Client: The target is a DUF3168 domain-containing protein from Pseudomonadota, and the site is a short helix and loop beside several strands. My binder is an 80-residue minibinder.

Target sequence: MIAEIRQRLLVAGTPFALVEGAVALAQLTDRPPQLPASYVFMVREASEPNDRMNGPVMQRTACDIAVVIIFEQLAEPLGEPAADELETMLAWERAQLIGFGGTTFEPLEHVSGELVQAKGGAVWWQDTYGTAYYQEEQT

Starting binder: SPDRPLTEEDVARLFRLVRRVFGDAPDRVMTGAMFASLSRIFRELLRERGLSLDDVDFDELDEEFLEEMRRRYEEERRRR

Co-folded model of the target and the binder:
Amino acid sequence: MIAEIRQRLLVAGTPFALVEGAVALAQLTDRPPQLPASYVFMVREASEPNDRMNGPVMQRTACDIAVVIIFEQLAEPLGEPAADELETMLAWERAQLIGFGGTTFEPLEHVSGELVQAKGGAVWWQDTYGTAYYQEEQT
Amino acid sequence: SPDRPLTEEDVARLFRLVRRVFGDAPDRVMTGAMFASLSRIFRELLRERGLSLDDVDFDELDEEFLEEMRRRYEEERRRR
Repeated sequence: MIAEIRQRLLVAGTPFALVEGAVALAQLTDRPPQLPASYVFMVREASEPNDRMNGPVMQRTACDIAVVIIFEQLAEPLGEPAADELETMLAWERAQLIGFGGTTFEPLEHVSGELVQAKGGAVWWQDTYGTAYYQEEQT
Repeated sequence: SPDRPLTEEDVARLFRLVRRVFGDAPDRVMTGAMFASLSRIFRELLRERGLSLDDVDFDELDEEFLEEMRRRYEEERRRR
């Protein structure tokens, strides 16, 4: 799931210099080694009760997926250029991800977006997507 | 080693640790900035104490440790 979402953000036309997961995010000491960057990780998952009355256990597991976008903020107070760049990257990201899936996980739904951090020469935006997958008893 | 690469298991433990730092707010959405900052703060605290990632049980850190993580995180969020 996460690897597939990462690869979807690396297709031709991508604005991102890198797209990484939670391991790379947890190892940052400052900002990403290249910008613009995206980090994709599962924020939480919650399994629903067993979906079957009979037979092997099967559960739907709902997931919240974070897509973090980090890009360089210019030194000048040029809010408009930074906002336009962010809007362009968000439009591209959402075009790739909304409805993506449908085989091993449900098509992604955009849930929320928020400005997380705007300091230290970088802007951090986080989109959150909803999806789900099924887990089964192994027999 | 204090500088060994993180594994996926370490990341799973870090997610649990970060949730403990904010107490019993299970519905709070973790942001990437919060996760990155607290993961870095955790590694900094281990380094200061001469500990490696392999020397600690992430799930058994005491409240003093968690409070220090929280304190440093809040200091980083303040504007100057």

How do they meet?

Consultant: All structures and outcomes here are computed, not measured. The binder's L6, E8, V11, F35, A36, S39, R40 and R43 gather around target A22 to T29. On the strands, binder F15, T31 and A33 touch target F41, V116 and W124, respectively. Binder R19 hydrogen-bonds to the backbone of target V43, and the backbones of binder M30 and G32 bond to target Q126.

Client: The first round mutates the binder from F to S at position 35 and R to Y at position 43. What's that likely to do to binding?

Consultant: Likely diminish it greatly. Binder F35 covers target L25 and A26, while binder R43 bonds to the backbone of target A26 and L28. The variant has no reliable docking arrangement, and either loss could be responsible. The starting design remains the current lead.

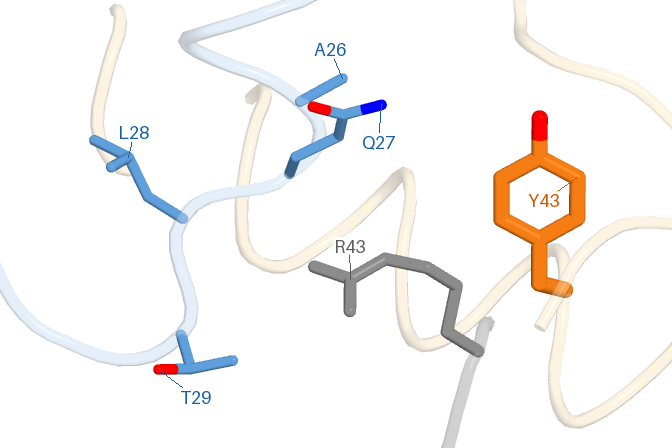
R to Y at position 43 near target A26 to T29, with the old side chain gray, the new one orange and the target blue. Dashes in these pictures mark polar contacts in a single prediction; a bond that most other predictions lack is treated as absent in the text.

Client: Is the interaction likely to be reinforced by L to Y at position 6?

Consultant: Yes, likely reinforced. Like leucine, this loop tyrosine rests against target A26 and Q27 and bonds to Q27 through its backbone. The ring may cover them better, though binder R43 loses both bonds to the target backbone. Y6 joins the current lead.

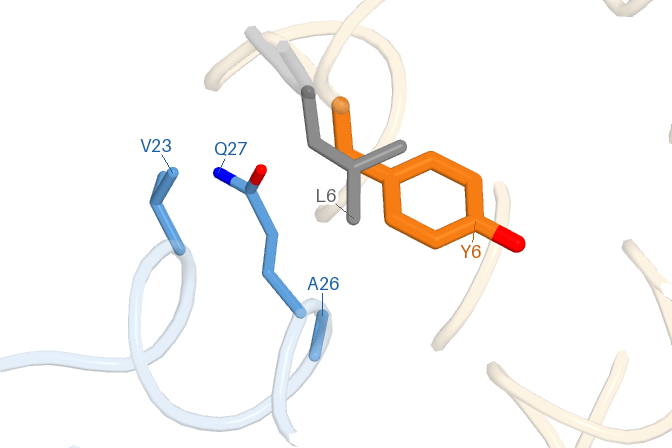
L to Y at position 6, beside target V23, A26 and Q27.

Client: What do Y to H at position 6 and G to L at position 32 do to affinity?

Consultant: They lower predicted affinity sharply. No dependable complex emerges to retain binder Y6's packing or binder G32's bond to target Q126. Leucine may crowd the start of helix 2, but histidine could also contribute. Neither is kept.

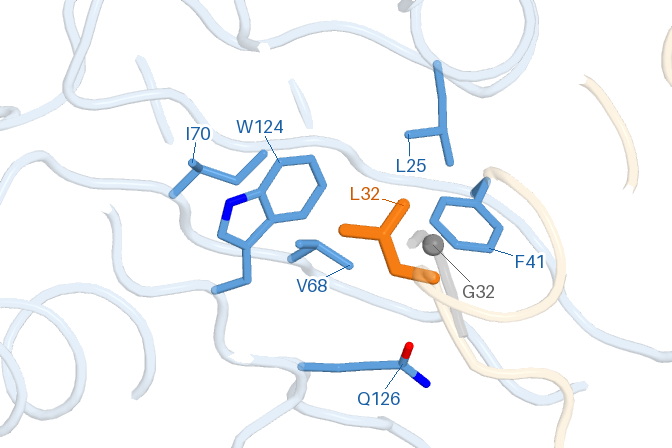
G to L at position 32, among target L25, F41, V68 and Q126.

Client: How are Y to S at position 6 and R to F at position 40 likely to affect binding?

Consultant: They likely weaken it severely. Serine removes the ring lying on target A26 and Q27, and phenylalanine replaces a flexible, charged neighbor of target T29. The binder's placement becomes uncertain, and both are dropped.

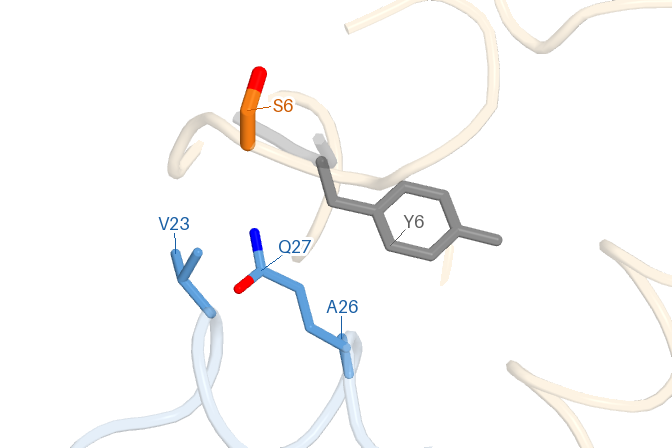
Y to S at position 6, near target V23, A26 and Q27.

Client: Would T to S at position 31 and G to P at position 32 reinforce the interaction?

Consultant: No, they likely undermine it badly, so the current lead stands. There is no convincing bound structure. Serine trims the side chain touching target V116, and proline restricts the backbone and lacks an amide hydrogen, possibly disrupting the bond to target Q126.

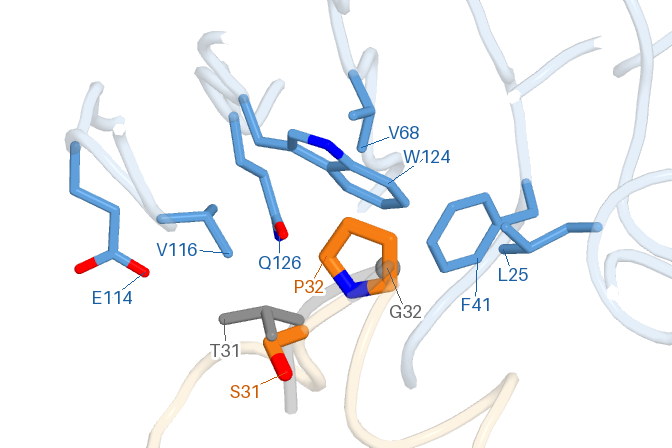
T to S at position 31 and G to P at position 32, near target V116, W124 and Q126.

Client: What happens to affinity with G to D at position 32 and F to G at position 35?

Consultant: Predicted affinity falls steeply, and neither carries forward. Docking is again unresolved. Aspartate may bury a charge, while glycine removes the ring on target L25 and A26 and may loosen helix 2.

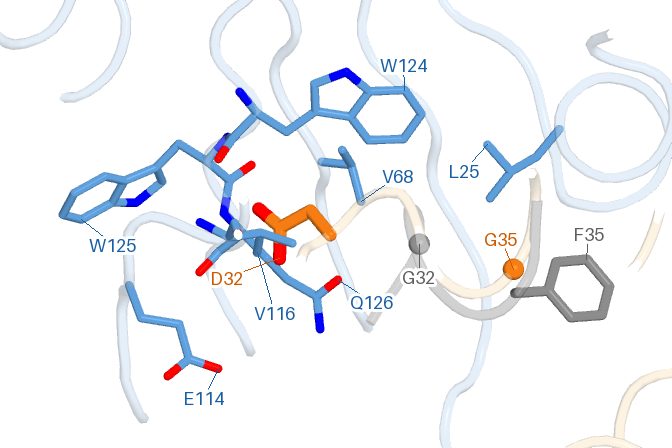
G to D at position 32 and F to G at position 35, overlaid on the earlier pose near target L25, W124 and Q126.

Client: What are V to I at position 18 and S to A at position 37 likely to do to binding?

Consultant: Likely enhance it, and both enter the current lead. Neither position steadily touches the target before or after, but binder F35 now also reaches target A22. Better internal packing or alanine's preference for helices might help indirectly.

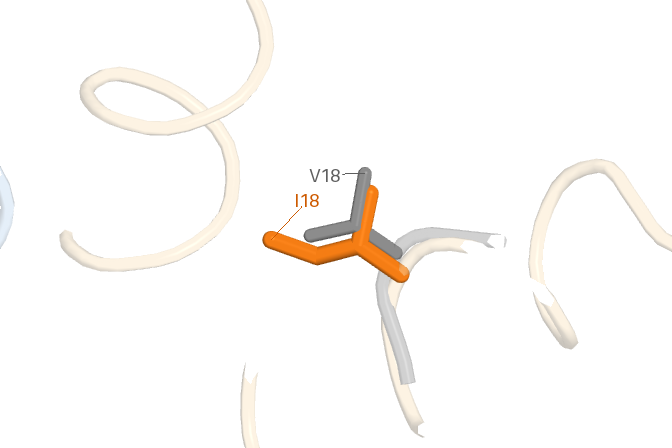
V to I at position 18, with no target residue close enough to draw.

Client: Is the interaction likely to be reinforced by A to K at position 33 and F to V at position 35?

Consultant: No, likely left as is. Alanine touches target Q117 and W124; lysine keeps W124, adds V116 and hydrogen-bonds to Q117. Valine keeps target L25 but trades A22 and A26 for F41. Gains and losses in helix 2 may cancel, and the current lead is unchanged.

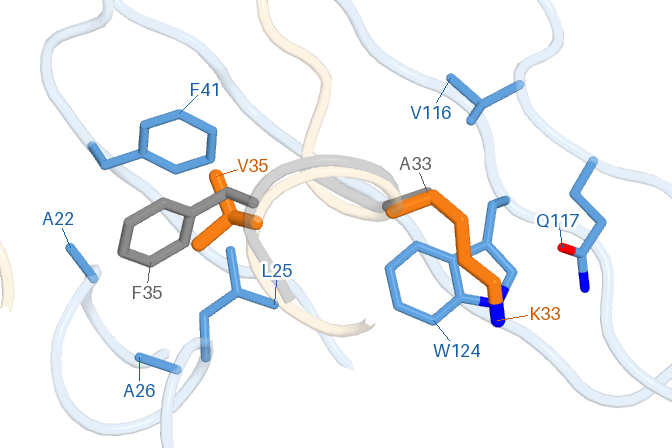
A to K at position 33 and F to V at position 35, facing target L25, F41, Q117 and W124.

Client: What does E to I at position 8 do to affinity?

Consultant: It lowers predicted affinity substantially, so E8 stays. Both side chains sit against target V23 from helix 1, so the contacts don't explain the drop. A hydrophobic neighbor doesn't necessarily call for a hydrophobic residue.

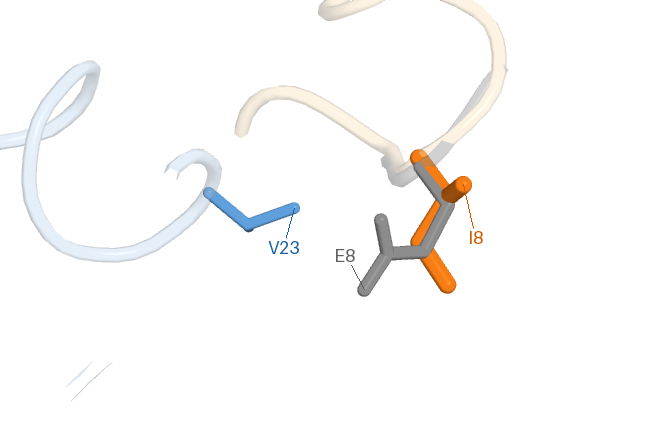
E to I at position 8, beside target V23.

Client: What's the likely effect on binding of F to M at position 15 and R to E at position 79?

Consultant: Likely an improvement, and both are kept. In helix 1, methionine retains phenylalanine's contact with target F41 but gives up A22. Position 79, in helix 3, has no lasting target contact either way. A more adaptable side chain or the charge reversal could be helping.

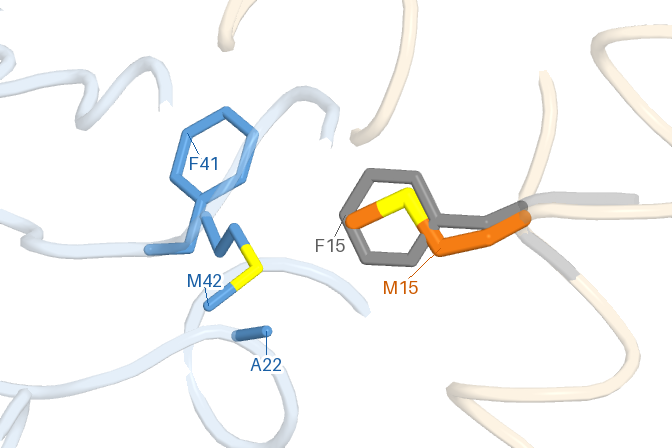
F to M at position 15, near target A22, F41 and M42.

Client: Do V to E at position 29 and S to T at position 52 reinforce the interaction?

Consultant: Yes, they likely do, and both loop mutations carry forward. Position 29 goes from grazing target Q126 to grazing target S112, and position 52 stays off the interface. Binder M30 even loses its backbone bond to target Q126, so the contacts leave the gain unexplained.

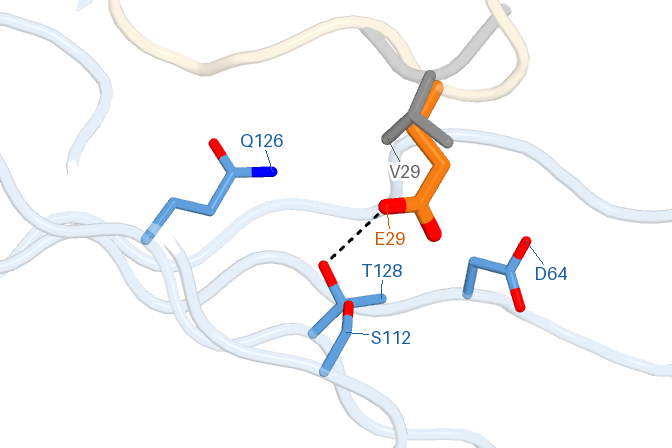
V to E at position 29, near target D64, S112 and Q126.

Client: What does L to K at position 14 do to affinity?

Consultant: It cuts predicted affinity heavily, so L14 stays. Either residue only skims target A26. Binder M15 gains target V43, while binder R43 loses a hydrogen bond to target Q27. A charge here may disturb how helix 1 packs within the binder.

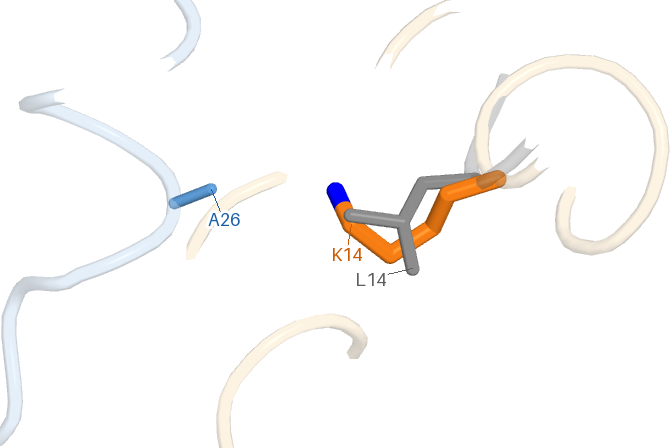
L to K at position 14, near target A26.

Client: What are E to Q at position 29 and T to M at position 31 likely to do to binding?

Consultant: Likely diminish it greatly. Glutamine settles against target S112 and E114, position 31 moves from target V116 to V43, and both backbones bond to target Q126. Other gains include a salt bridge from binder R28 to target D64. However, binder A33 leaves target Q117 and W124, and binder R43 loses its bond to target Q27. Those losses may outweigh the additions, and neither mutation is kept.

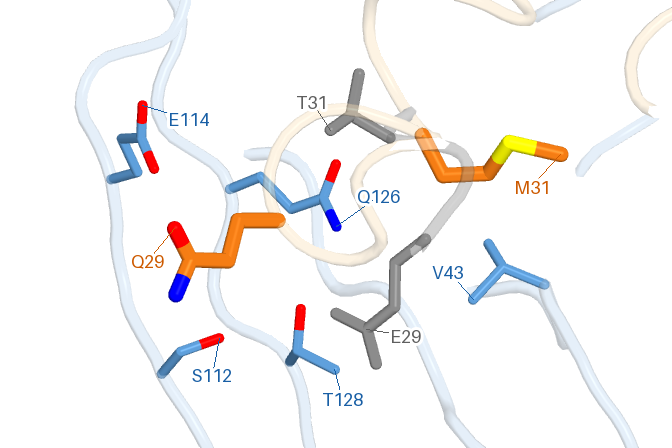
E to Q at position 29 and T to M at position 31 near target V43, S112, E114 and Q126, with the old binder overlaid on the new pose.

Client: Is the interaction likely to be reinforced by E to R at position 29?

Consultant: No, likely unchanged, so E29 remains. Arginine brushes target S112, as glutamate does, and also T128. Opposite charges faring alike suggests that charge matters little at this edge.

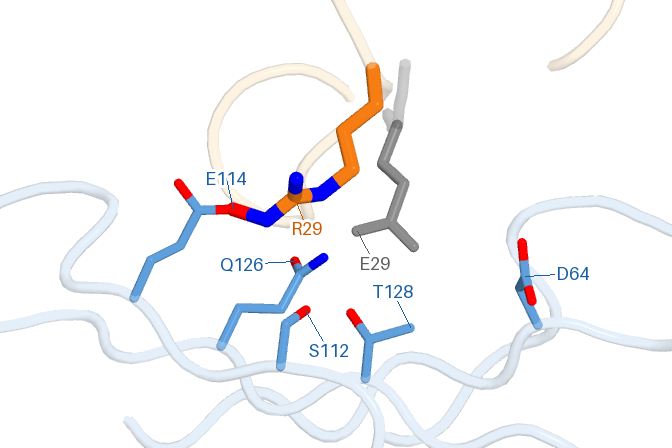
E to R at position 29, near target D64, S112 and T128.

Client: What do P to E at position 5 and T to N at position 31 do to affinity?

Consultant: They raise predicted affinity, and both join the current lead. Glutamate lies against target Q27, which proline hardly reaches, and asparagine preserves the contact with target V116. Binder R80 also gains a hydrogen bond to target Q117. The loops may fit better, though neither mutation can be credited alone.

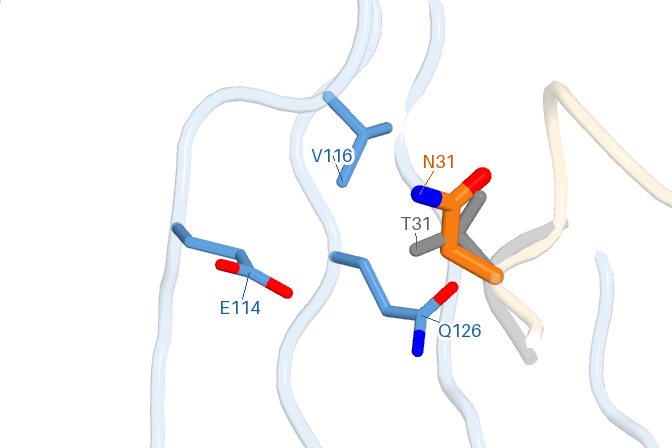
T to N at position 31, near target E114, V116 and Q126.

Client: How is binding likely to respond to E to R at position 5 and G to L at position 32?

Consultant: It likely weakens, so both are dropped. Arginine still touches target Q27. Leucine keeps the backbone bond to target Q126 and adds contacts with L25, Y39, F41, A66 and V68, while binder F35 shifts from target A22 to F41. Leucine can therefore be accommodated, but perhaps at a cost to the surrounding fit. The charge reversal may also matter.

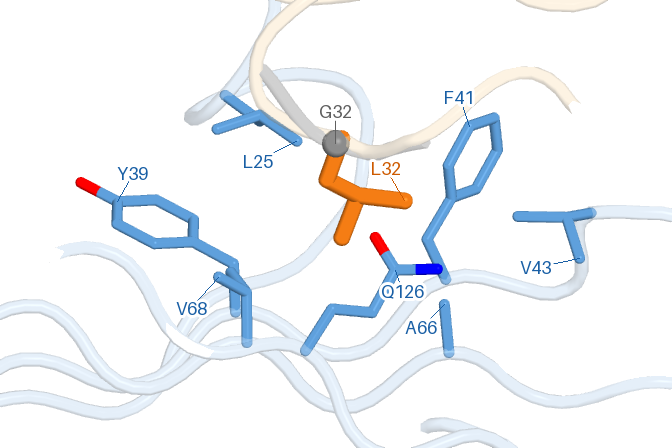
G to L at position 32, among target L25, Y39, F41, A66 and V68.

Client: Are E to N at position 8 and A to R at position 36 likely to reinforce the interaction?

Consultant: No, it is likely undermined severely, and the current lead holds. Binder E8 touches target V23, and binder A36 nestles against target L25 and W124. Arginine may be too large for that space, but the variant gives no trustworthy complex to inspect.

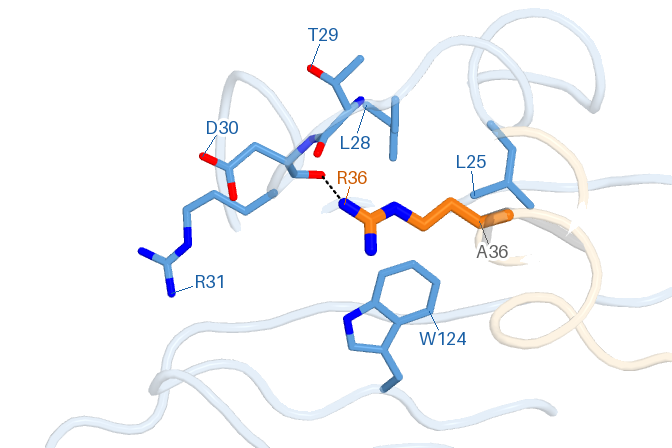
A to R at position 36, near target L25, L28, T29 and W124.

Client: What do V to L at position 11 and F to W at position 35 do to affinity?

Consultant: They lower predicted affinity by a wide margin, and neither is kept. Leucine retains target A22 and V23, while tryptophan keeps target L25 and A26 but loses A22. Binder E8, M15 and R19 lose their holds on target V23, F41 and V43, suggesting that the added bulk displaces helix 1.

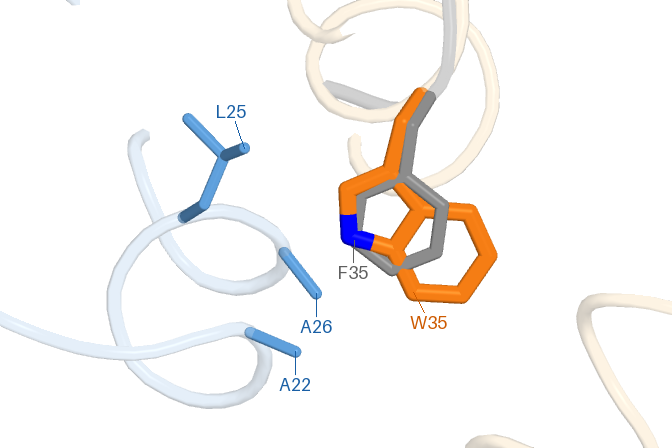
F to W at position 35, beside target A22, L25 and A26.

Client: Which design comes out best overall?

Consultant: The one from round 15, which has a confidently modelled interface and is predicted to bind far better than the start. It carries E5, Y6, M15, I18, E29, N31, A37, T52 and E79.

Final binder: SPDREYTEEDVARLMRLIRRVFGDAPDREMNGAMFAALSRIFRELLRERGLTLDDVDFDELDEEFLEEMRRRYEEERRER

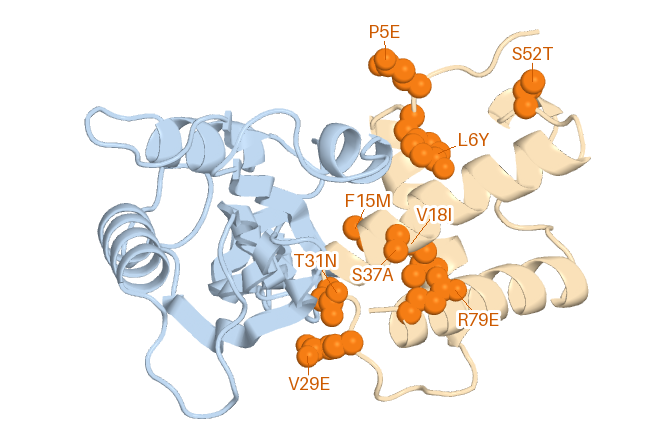
The final complex, with the target pale blue, the binder pale orange and side chains that differ from the start as orange spheres.

Client: So what does this target want from a binder?

Consultant: The predictions favor close coverage of target A22 to Q27, using binder tyrosine at 6, glutamate at 8, valine at 11 and a moderately sized hydrophobic residue at 35. Phenylalanine serves there, and valine is tolerated alongside lysine at 33.

Toward the strands, they favor a binder with methionine at 15 on target F41, arginine at 19 bonding to the backbone of target V43, and a compact polar residue at 31 on target V116. In helix 2, they favor glycine at 32 by target Q126, alanine at 36 by target L25 and continued contact between position 33 and target W124. Several of these preferences rest on paired mutations, and binder R19 is never varied.

They argue against isoleucine at 8 and lysine at 14 and, less directly, against replacing binder G32, adding bulk at 11, 31 or 36, or making 35 tiny or oversized. Overall, they favor preserving the fit across both helix and strands over simply adding contacts.